The target is a RecQ-1-like helix-turn-helix domain-containing protein from Flavobacteriia: MSFKILIENCPLDDIAQAKGLTTNDLIKEMEQIVFSGTKLNLGYWVDEILDEDQQEELQDYFLQSDSDDIETASAAFDGDYEEEELRLYRIKFISEVAN

The starting design is a 90-residue minibinder: SEKELEALLEFQGKVLNLLARVRAHMGPPKKEFEKLSKKLLELLKKVKSPEERERVVNFARREVKEAIEAGSKDWKKVIRKIINFVKSLL

Predicted structure:
Amino acid sequence: MSFKILIENCPLDDIAQAKGLTTNDLIKEMEQIVFSGTKLNLGYWVDEILDEDQQEELQDYFLQSDSDDIETASAAFDGDYEEEELRLYRIKFISEVAN
Amino acid sequence: SEKELEALLEFQGKVLNLLARVRAHMGPPKKEFEKLSKKLLELLKKVKSPEERERVVNFARREVKEAIEAGSKDWKKVIRKIINFVKSLL
């Protein structure tokens, strides 16, 4: 029910504003859905901020890394990816591969 | 409380990340993998102390790492080892 009104092709910032949330808080709600074992389709939003090569690079990282910590991932790429980008990709990775 | 739920979900997320790695590296049958993974996820909800959660994550990380490095395709053995470890804490 909580993401029943998620609209495809709507920027994440606009969805957060409509819900009265910061973008970071919306990402935390998305994490809570996926970390509970539920699938969530994030393809549109991830595609908006990461290109195909970046997504392949991040997929390889999360497949091989012993840790899923965002700070560890950020350090591995010398800060080339923003925390928001890494958190969104990690949600997509878990949703598509584990859930 | 909200703080307790967030801690539980972060704990589950760490184990789910490891299960994603098992699935990707070992290619288990979809339905069987999802059934065993959901069994593990339900057991994780029963692990309440932060110390025990840390022990579960560390154990699971080691088992998954060792299995991947060995080139193992025995995904079921890895997940059952984690399940048995969790049960030993309950």
């Amino acid at each position: 029910m909580s993401f029943k009104i998620l609209i495809e092709n709507c920027p994440l910032d606009d969805i957060a504003q409509a819900k009265g949330l910061t973008t970071n808080d919306l990402i935390k709600e998305m994490e809570q859905i996926v970390f509970s074992g539920t699938k969530l389709n994030l393809g549109y939003w991830v595609d908006e901020i990461l290109d195909e090569d970046q997504q392949e690079e991040l997929q390889d990282y999360f497949l091989q890394s012993d840790s899923d910590d965002i700070e560890t991932a950020s350090a591995a790429f010398d800060g080339d990816y923003e925390e928001e980008e890494l958190r969104l990709y990690r949600i997509k990775f878990i949703s598509e591969v584990a859930n | 409380s909200e703080k307790e739920l967030e801690a539980l979900l972060e704990f589950q997320g760490k184990v789910l990340n490891l299960l994603a790695r098992v699935r990707a590296h070992m290619g288990p049958p979809k339905k069987e993998f999802e059934k065993l993974s959901k069994k593990l996820l339900e057991l994780l909800k029963k692990v309440k102390s932060p110390e025990e959660r840390e022990r579960v994550v560390n154990f699971a990380r080691r088992e998954v790492k060792e299995a991947i490095e060995a080139g193992s395709k025995d995904w079921k053995k890895v997940i059952r080892k984690i399940i048995n470890f969790v049960k030993s804490l309950l």

The target site combines nonpolar helical residues (Phe35, Phe62, Leu63, Phe93, Ile94, Val97 and Ala98) with an acidic loop bearing Asp66, Asp68 and Asp69. The binder meets it mainly through helix 1, with helix 3 also reaching the loop. All structures and outcomes here come from prediction, not from experiment. Each trial is compared with the reference, the best design up to that point.

Trial 1, R21I, gives a large predicted loss. The binder's Arg21 hydrogen-bonds to the backbone of target Leu63, Gln64 and Ser65 and forms a salt bridge with Asp66. Isoleucine can do neither, and the variant has no reliably modelled binding mode, suggesting that this polar network anchors the helix.

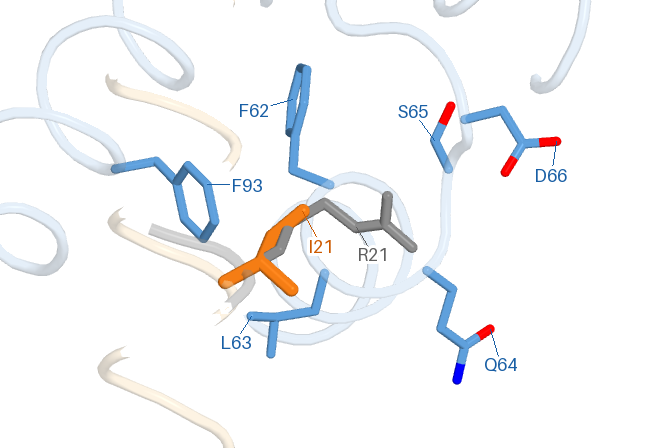
R21I near target Leu63, Gln64, Ser65 and Asp66, with the old side chain gray, the new one orange and target residues blue. The close-ups each come from a single predicted structure, whose polar contacts are dashed; a bond that most other predictions lack is treated as absent in the text.

In trial 2, L16K, computed binding falls sharply. The binder's Leu16 rests against target Phe35 and Ile94, and with lysine the placement of the binder becomes uncertain. Burying a charge against these nonpolar side chains is probably too costly.

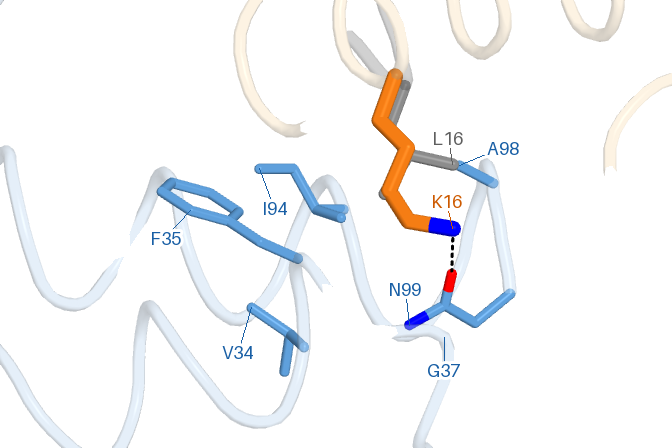
L16K near target Phe35, Ile94 and Ala98.

Trial 3, A7E+N17F+K39E, outperforms the reference by a wide margin in silico. The binder's Asn17 touches only target Asp68, whereas Phe17 also reaches Phe62, Ser67, Phe93 and Ile94. Binder Gln12 gains a hydrogen bond to the target's Phe35 backbone, while Lys14 loses its salt bridges. Positions 7 and 39 make no lasting contact before or after, so the ring filling a largely nonpolar pocket is the likeliest cause, though it is not tested alone. All three substitutions enter the reference.

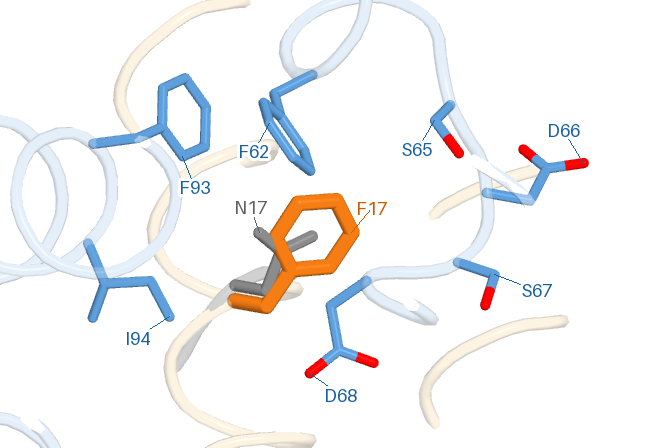
N17F among target Phe62, Ser67, Asp68, Phe93 and Ile94.

Trial 4, V22I, brings a predicted gain and is carried forward. Neither side chain at this helix 1 position engages the target, although binder Arg61 shifts from target Asp66 to a salt bridge with Asp68. The extra methylene may improve the binder's own packing, but the contacts do not settle the cause.

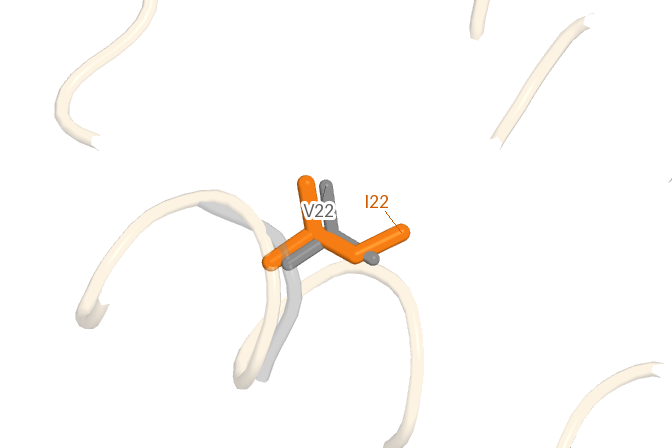
V22I, with no target residue close enough to draw.

Trial 5, L9Y+G13W+K65H, is computed to be strongly unfavorable. The binder's Leu9 lies against target Gln32, Phe35 and Ser36, but tyrosine keeps only Phe35. Replacing Gly13, which scarcely meets the target, tryptophan reaches Glu31, Phe35, Ile91 and Ile94 and hydrogen-bonds to Asp68. Binder His65 trades a salt bridge with target Asp66 for a hydrogen bond. The bulky indole may crowd the interface despite its new contacts, but the blame cannot be apportioned.

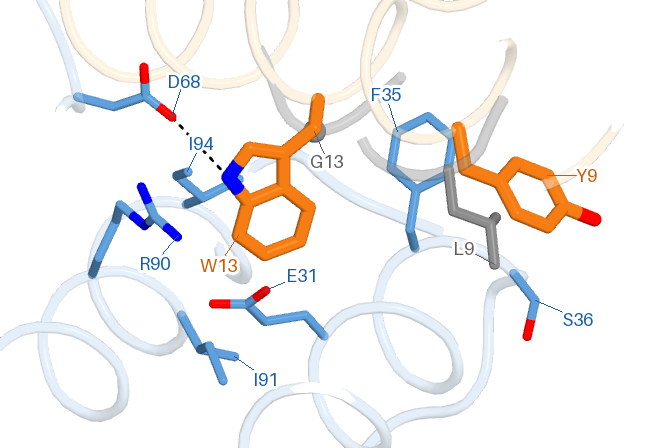
G13W and L9Y near target Glu31, Phe35, Asp68, Ile91 and Ile94.

With K65P in trial 6, computed binding goes down. Proline still touches target Asp66 but cannot form the salt bridge that binder Lys65 makes. It also lacks a backbone amide hydrogen, so distortion of helix 3 may contribute.

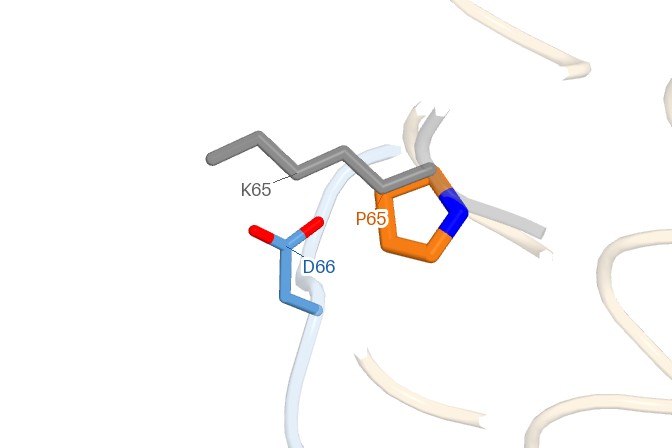
K65P beside target Asp66.

Trial 7, K46E, leaves computed binding essentially unchanged, and the reference stands. Neither residue at this helix 2 position has a steady partner on the target, which may be why the charge reversal is tolerated.

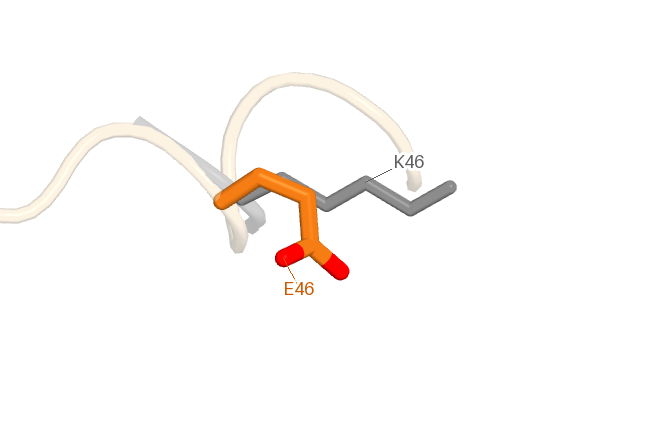
K46E, with no target residue in drawing range.

Trial 8, Q12L+G13M+F17R, badly underperforms in silico, and no dependable arrangement of the complex emerges. On the binder, it removes the Gln12 side chain that hydrogen-bonds to the target's Phe35 backbone, adds bulk at Gly13 and replaces the ring of Phe17 with a charged group. Arginine seems poorly suited to the pocket lined by target Phe62, Phe93 and Ile94, although any of the three could contribute.

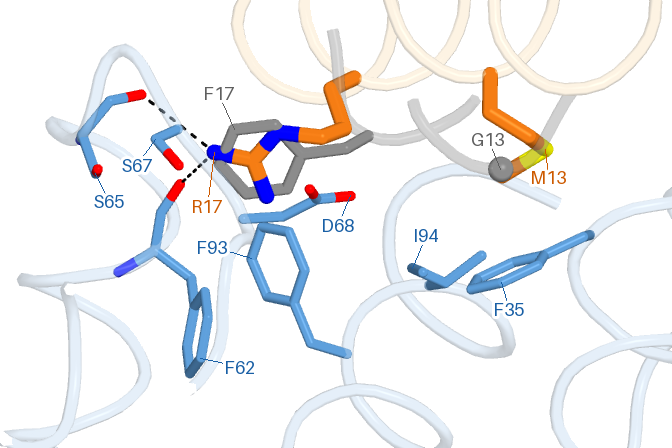
F17R and G13M near target Phe35, Phe62, Asp68, Phe93 and Ile94.

For trial 9, L9P+K14E+A20L, the result is a large predicted loss, and the binder's position is unresolved. Each substitution has a plausible cost. Proline interrupts helix 1 where Leu9 meets target Phe35, glutamate brings negative charge near target Asp68, and leucine needs more room than Ala20 occupies against target Phe93 and Val97.

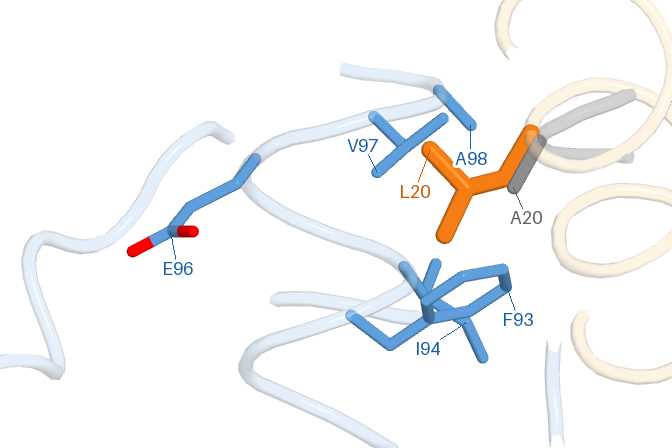
A20L, with the variant laid onto the earlier design's pose, near target Phe93, Ile94, Val97 and Ala98.

Trial 10, E10Y+L18R+E34S, is computed to be neutral and is not kept. Where binder Leu18 only grazes target Asp66, arginine hydrogen-bonds to that residue's backbone and pairs with Asp68. Binder Tyr10, like Glu10, merely brushes target Phe35, and Ser34 gives up a faint contact with target Asn99. Meanwhile, binder Arg61 moves its salt bridge from Asp68 to Asp66, so the new arginine may chiefly redistribute pairings on a loop already well supplied with them.

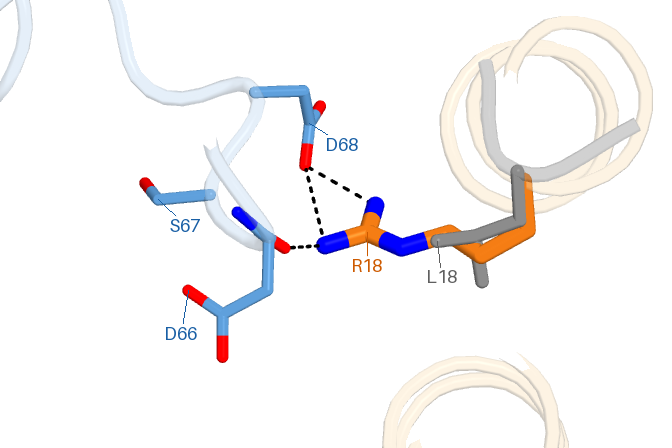
L18R beside target Asp66, Ser67 and Asp68.

Trial 11, E42K, underperforms in silico. This helix 2 position has no persistent target contact with either side chain. Binder Arg61 exchanges its salt bridge with target Asp68 for contacts with Asp66, but that does not clearly explain the loss.

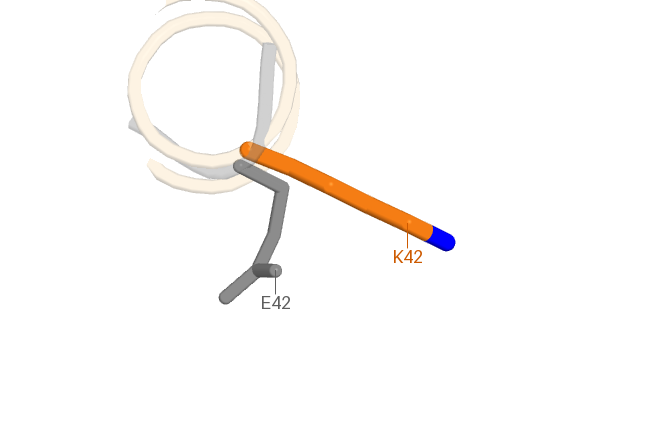
E42K, with no target residue near enough to show.

In trial 12, S37K, computed binding goes up. The binder's Ser37 makes no regular contact, whereas lysine extends from helix 2 to hydrogen-bond with the backbone of target Ala98 and with the terminal Asn99. This added attachment appears to outweigh the loss of binder Gln12's bond to target Phe35. Lys37 joins the reference.

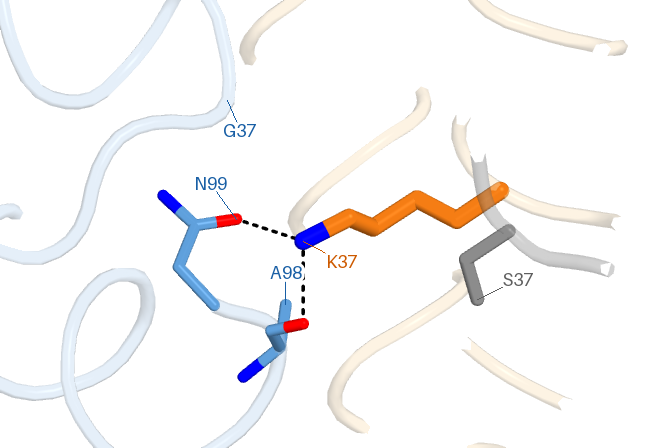
S37K near target Gly37, Ala98 and Asn99.

Trial 13, L9Y+K14G+F17W, performs about as well as the reference in silico and is not adopted. Binder Trp17 occupies much the same pocket as phenylalanine and adds a hydrogen bond to the backbone of target Phe62. However, Tyr9 loses contact with target Phe35, and Gly14 forfeits the salt bridges that Lys14 makes with Asp68 and Asp69 in the current reference. Binder Arg21 also loses its bonds to target Gln64 and Asp66. The pocket seems to accept a larger ring, though gains and losses may be cancelling.

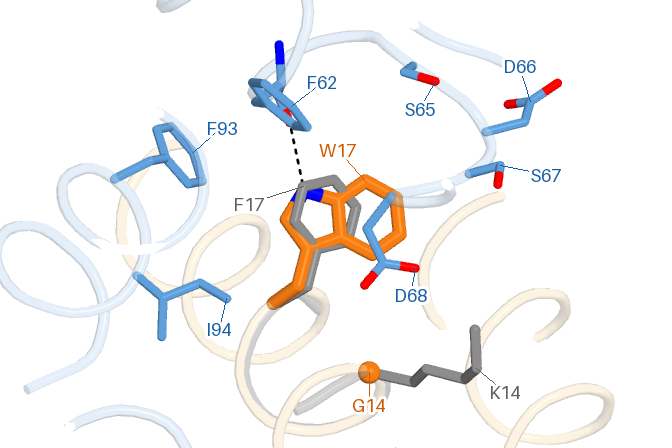
F17W and K14G near target Phe62, Asp66, Asp68, Phe93 and Ile94.

Trial 14, A20V, is computed to be highly unfavorable. The binder's Ala20 sits against target Phe93, Val97 and Ala98, and valine adds Ile94. Yet binder Glu6 and Lys14 lose salt bridges to target Lys28 and Asp69, respectively, and Arg21 loses its hydrogen bond to Leu63. The branched side chain probably disturbs the seating of the whole helix, consistent with the outcome when leucine is present here in trial 9.

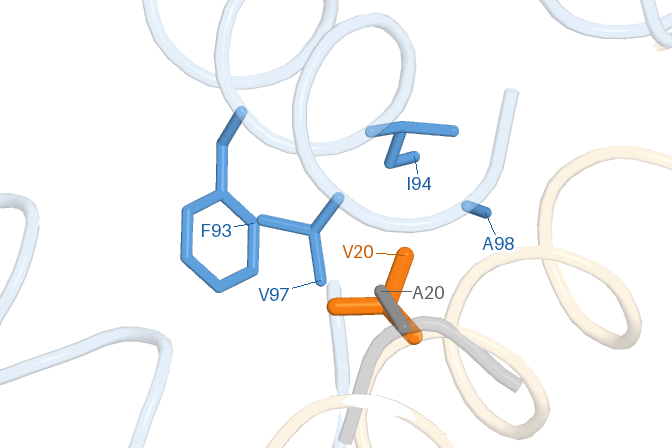
A20V against target Phe93, Ile94, Val97 and Ala98.

Trial 15, K37R, yields no appreciable predicted change, so lysine stays. Arginine preserves the hydrogen bonds to target Ala98 and Asn99 and adds one to the Gly37 backbone, while binder Gln12 regains its bond to target Phe35. Either long, basic side chain appears sufficient.

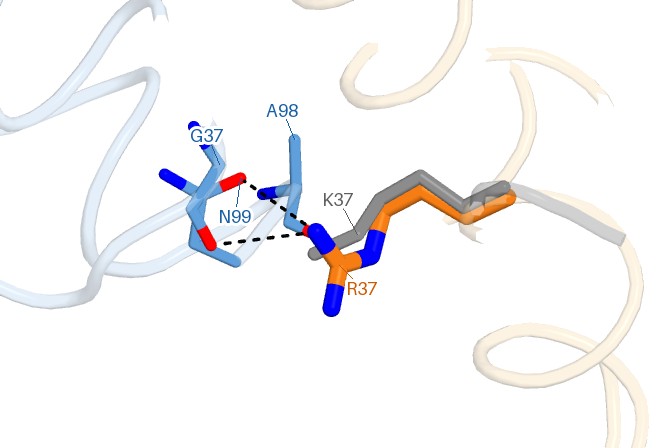
K37R near target Gly37, Ala98 and Asn99.

With F17A+A24Q+E42K in trial 16, computed binding drops steeply. Binder Ala17 retains target Asp68 and Ile94 but no longer reaches Phe62, Ser67 or Phe93. Gln24 leans on target Leu63 more than alanine does, and Lys42 stays clear of the interface. Emptying the aromatic pocket is a likely cause, but E42K is unfavorable by itself and may share responsibility.

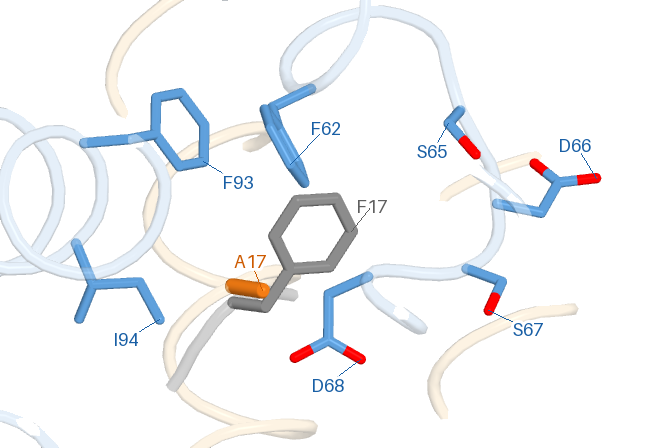
F17A near target Phe62, Ser67, Asp68, Phe93 and Ile94.

The best design overall comes from trial 12 and carries A7E+N17F+V22I+S37K+K39E. It far outperforms the start in silico, and its interface is predicted with confidence: SEKELEELLEFQGKVLFLLARIRAHMGPPKKEFEKLKKELLELLKKVKSPEERERVVNFARREVKEAIEAGSKDWKKVIRKIINFVKSLL

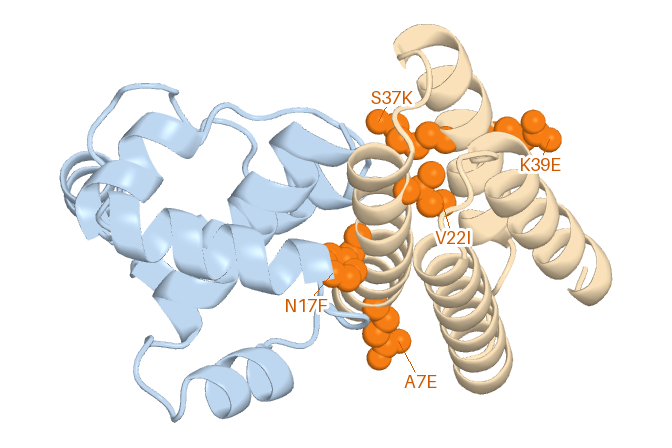
The final complex, with the target pale blue, the binder pale orange and side chains that differ from the start as orange spheres.

For this target, the predictions favor a helix that presents a close-fitting nonpolar face. Binder Leu16 covers target Phe35 and Ile94, with Leu9 also on Phe35, and a small Ala20 fits against Phe93, Val97 and Ala98. An aromatic residue at binder position 17 appears to suit the pocket of target Phe62, Phe93 and Ile94, although that evidence comes from combined substitutions.

Around this face, the predictions favor long, basic side chains on the binder: Arg21 for the target's Leu63–Ser65 backbone and Asp66, Lys65 for Asp66, and lysine or arginine at position 37 for Ala98 and Asn99. They argue against charge at binder position 16, added bulk at 20 and possibly 13, loss of the arginine at 21, proline at 65 and, for unclear reasons, lysine at 42. Extra contacts alone do not ensure a predicted gain, especially when they displace existing ones.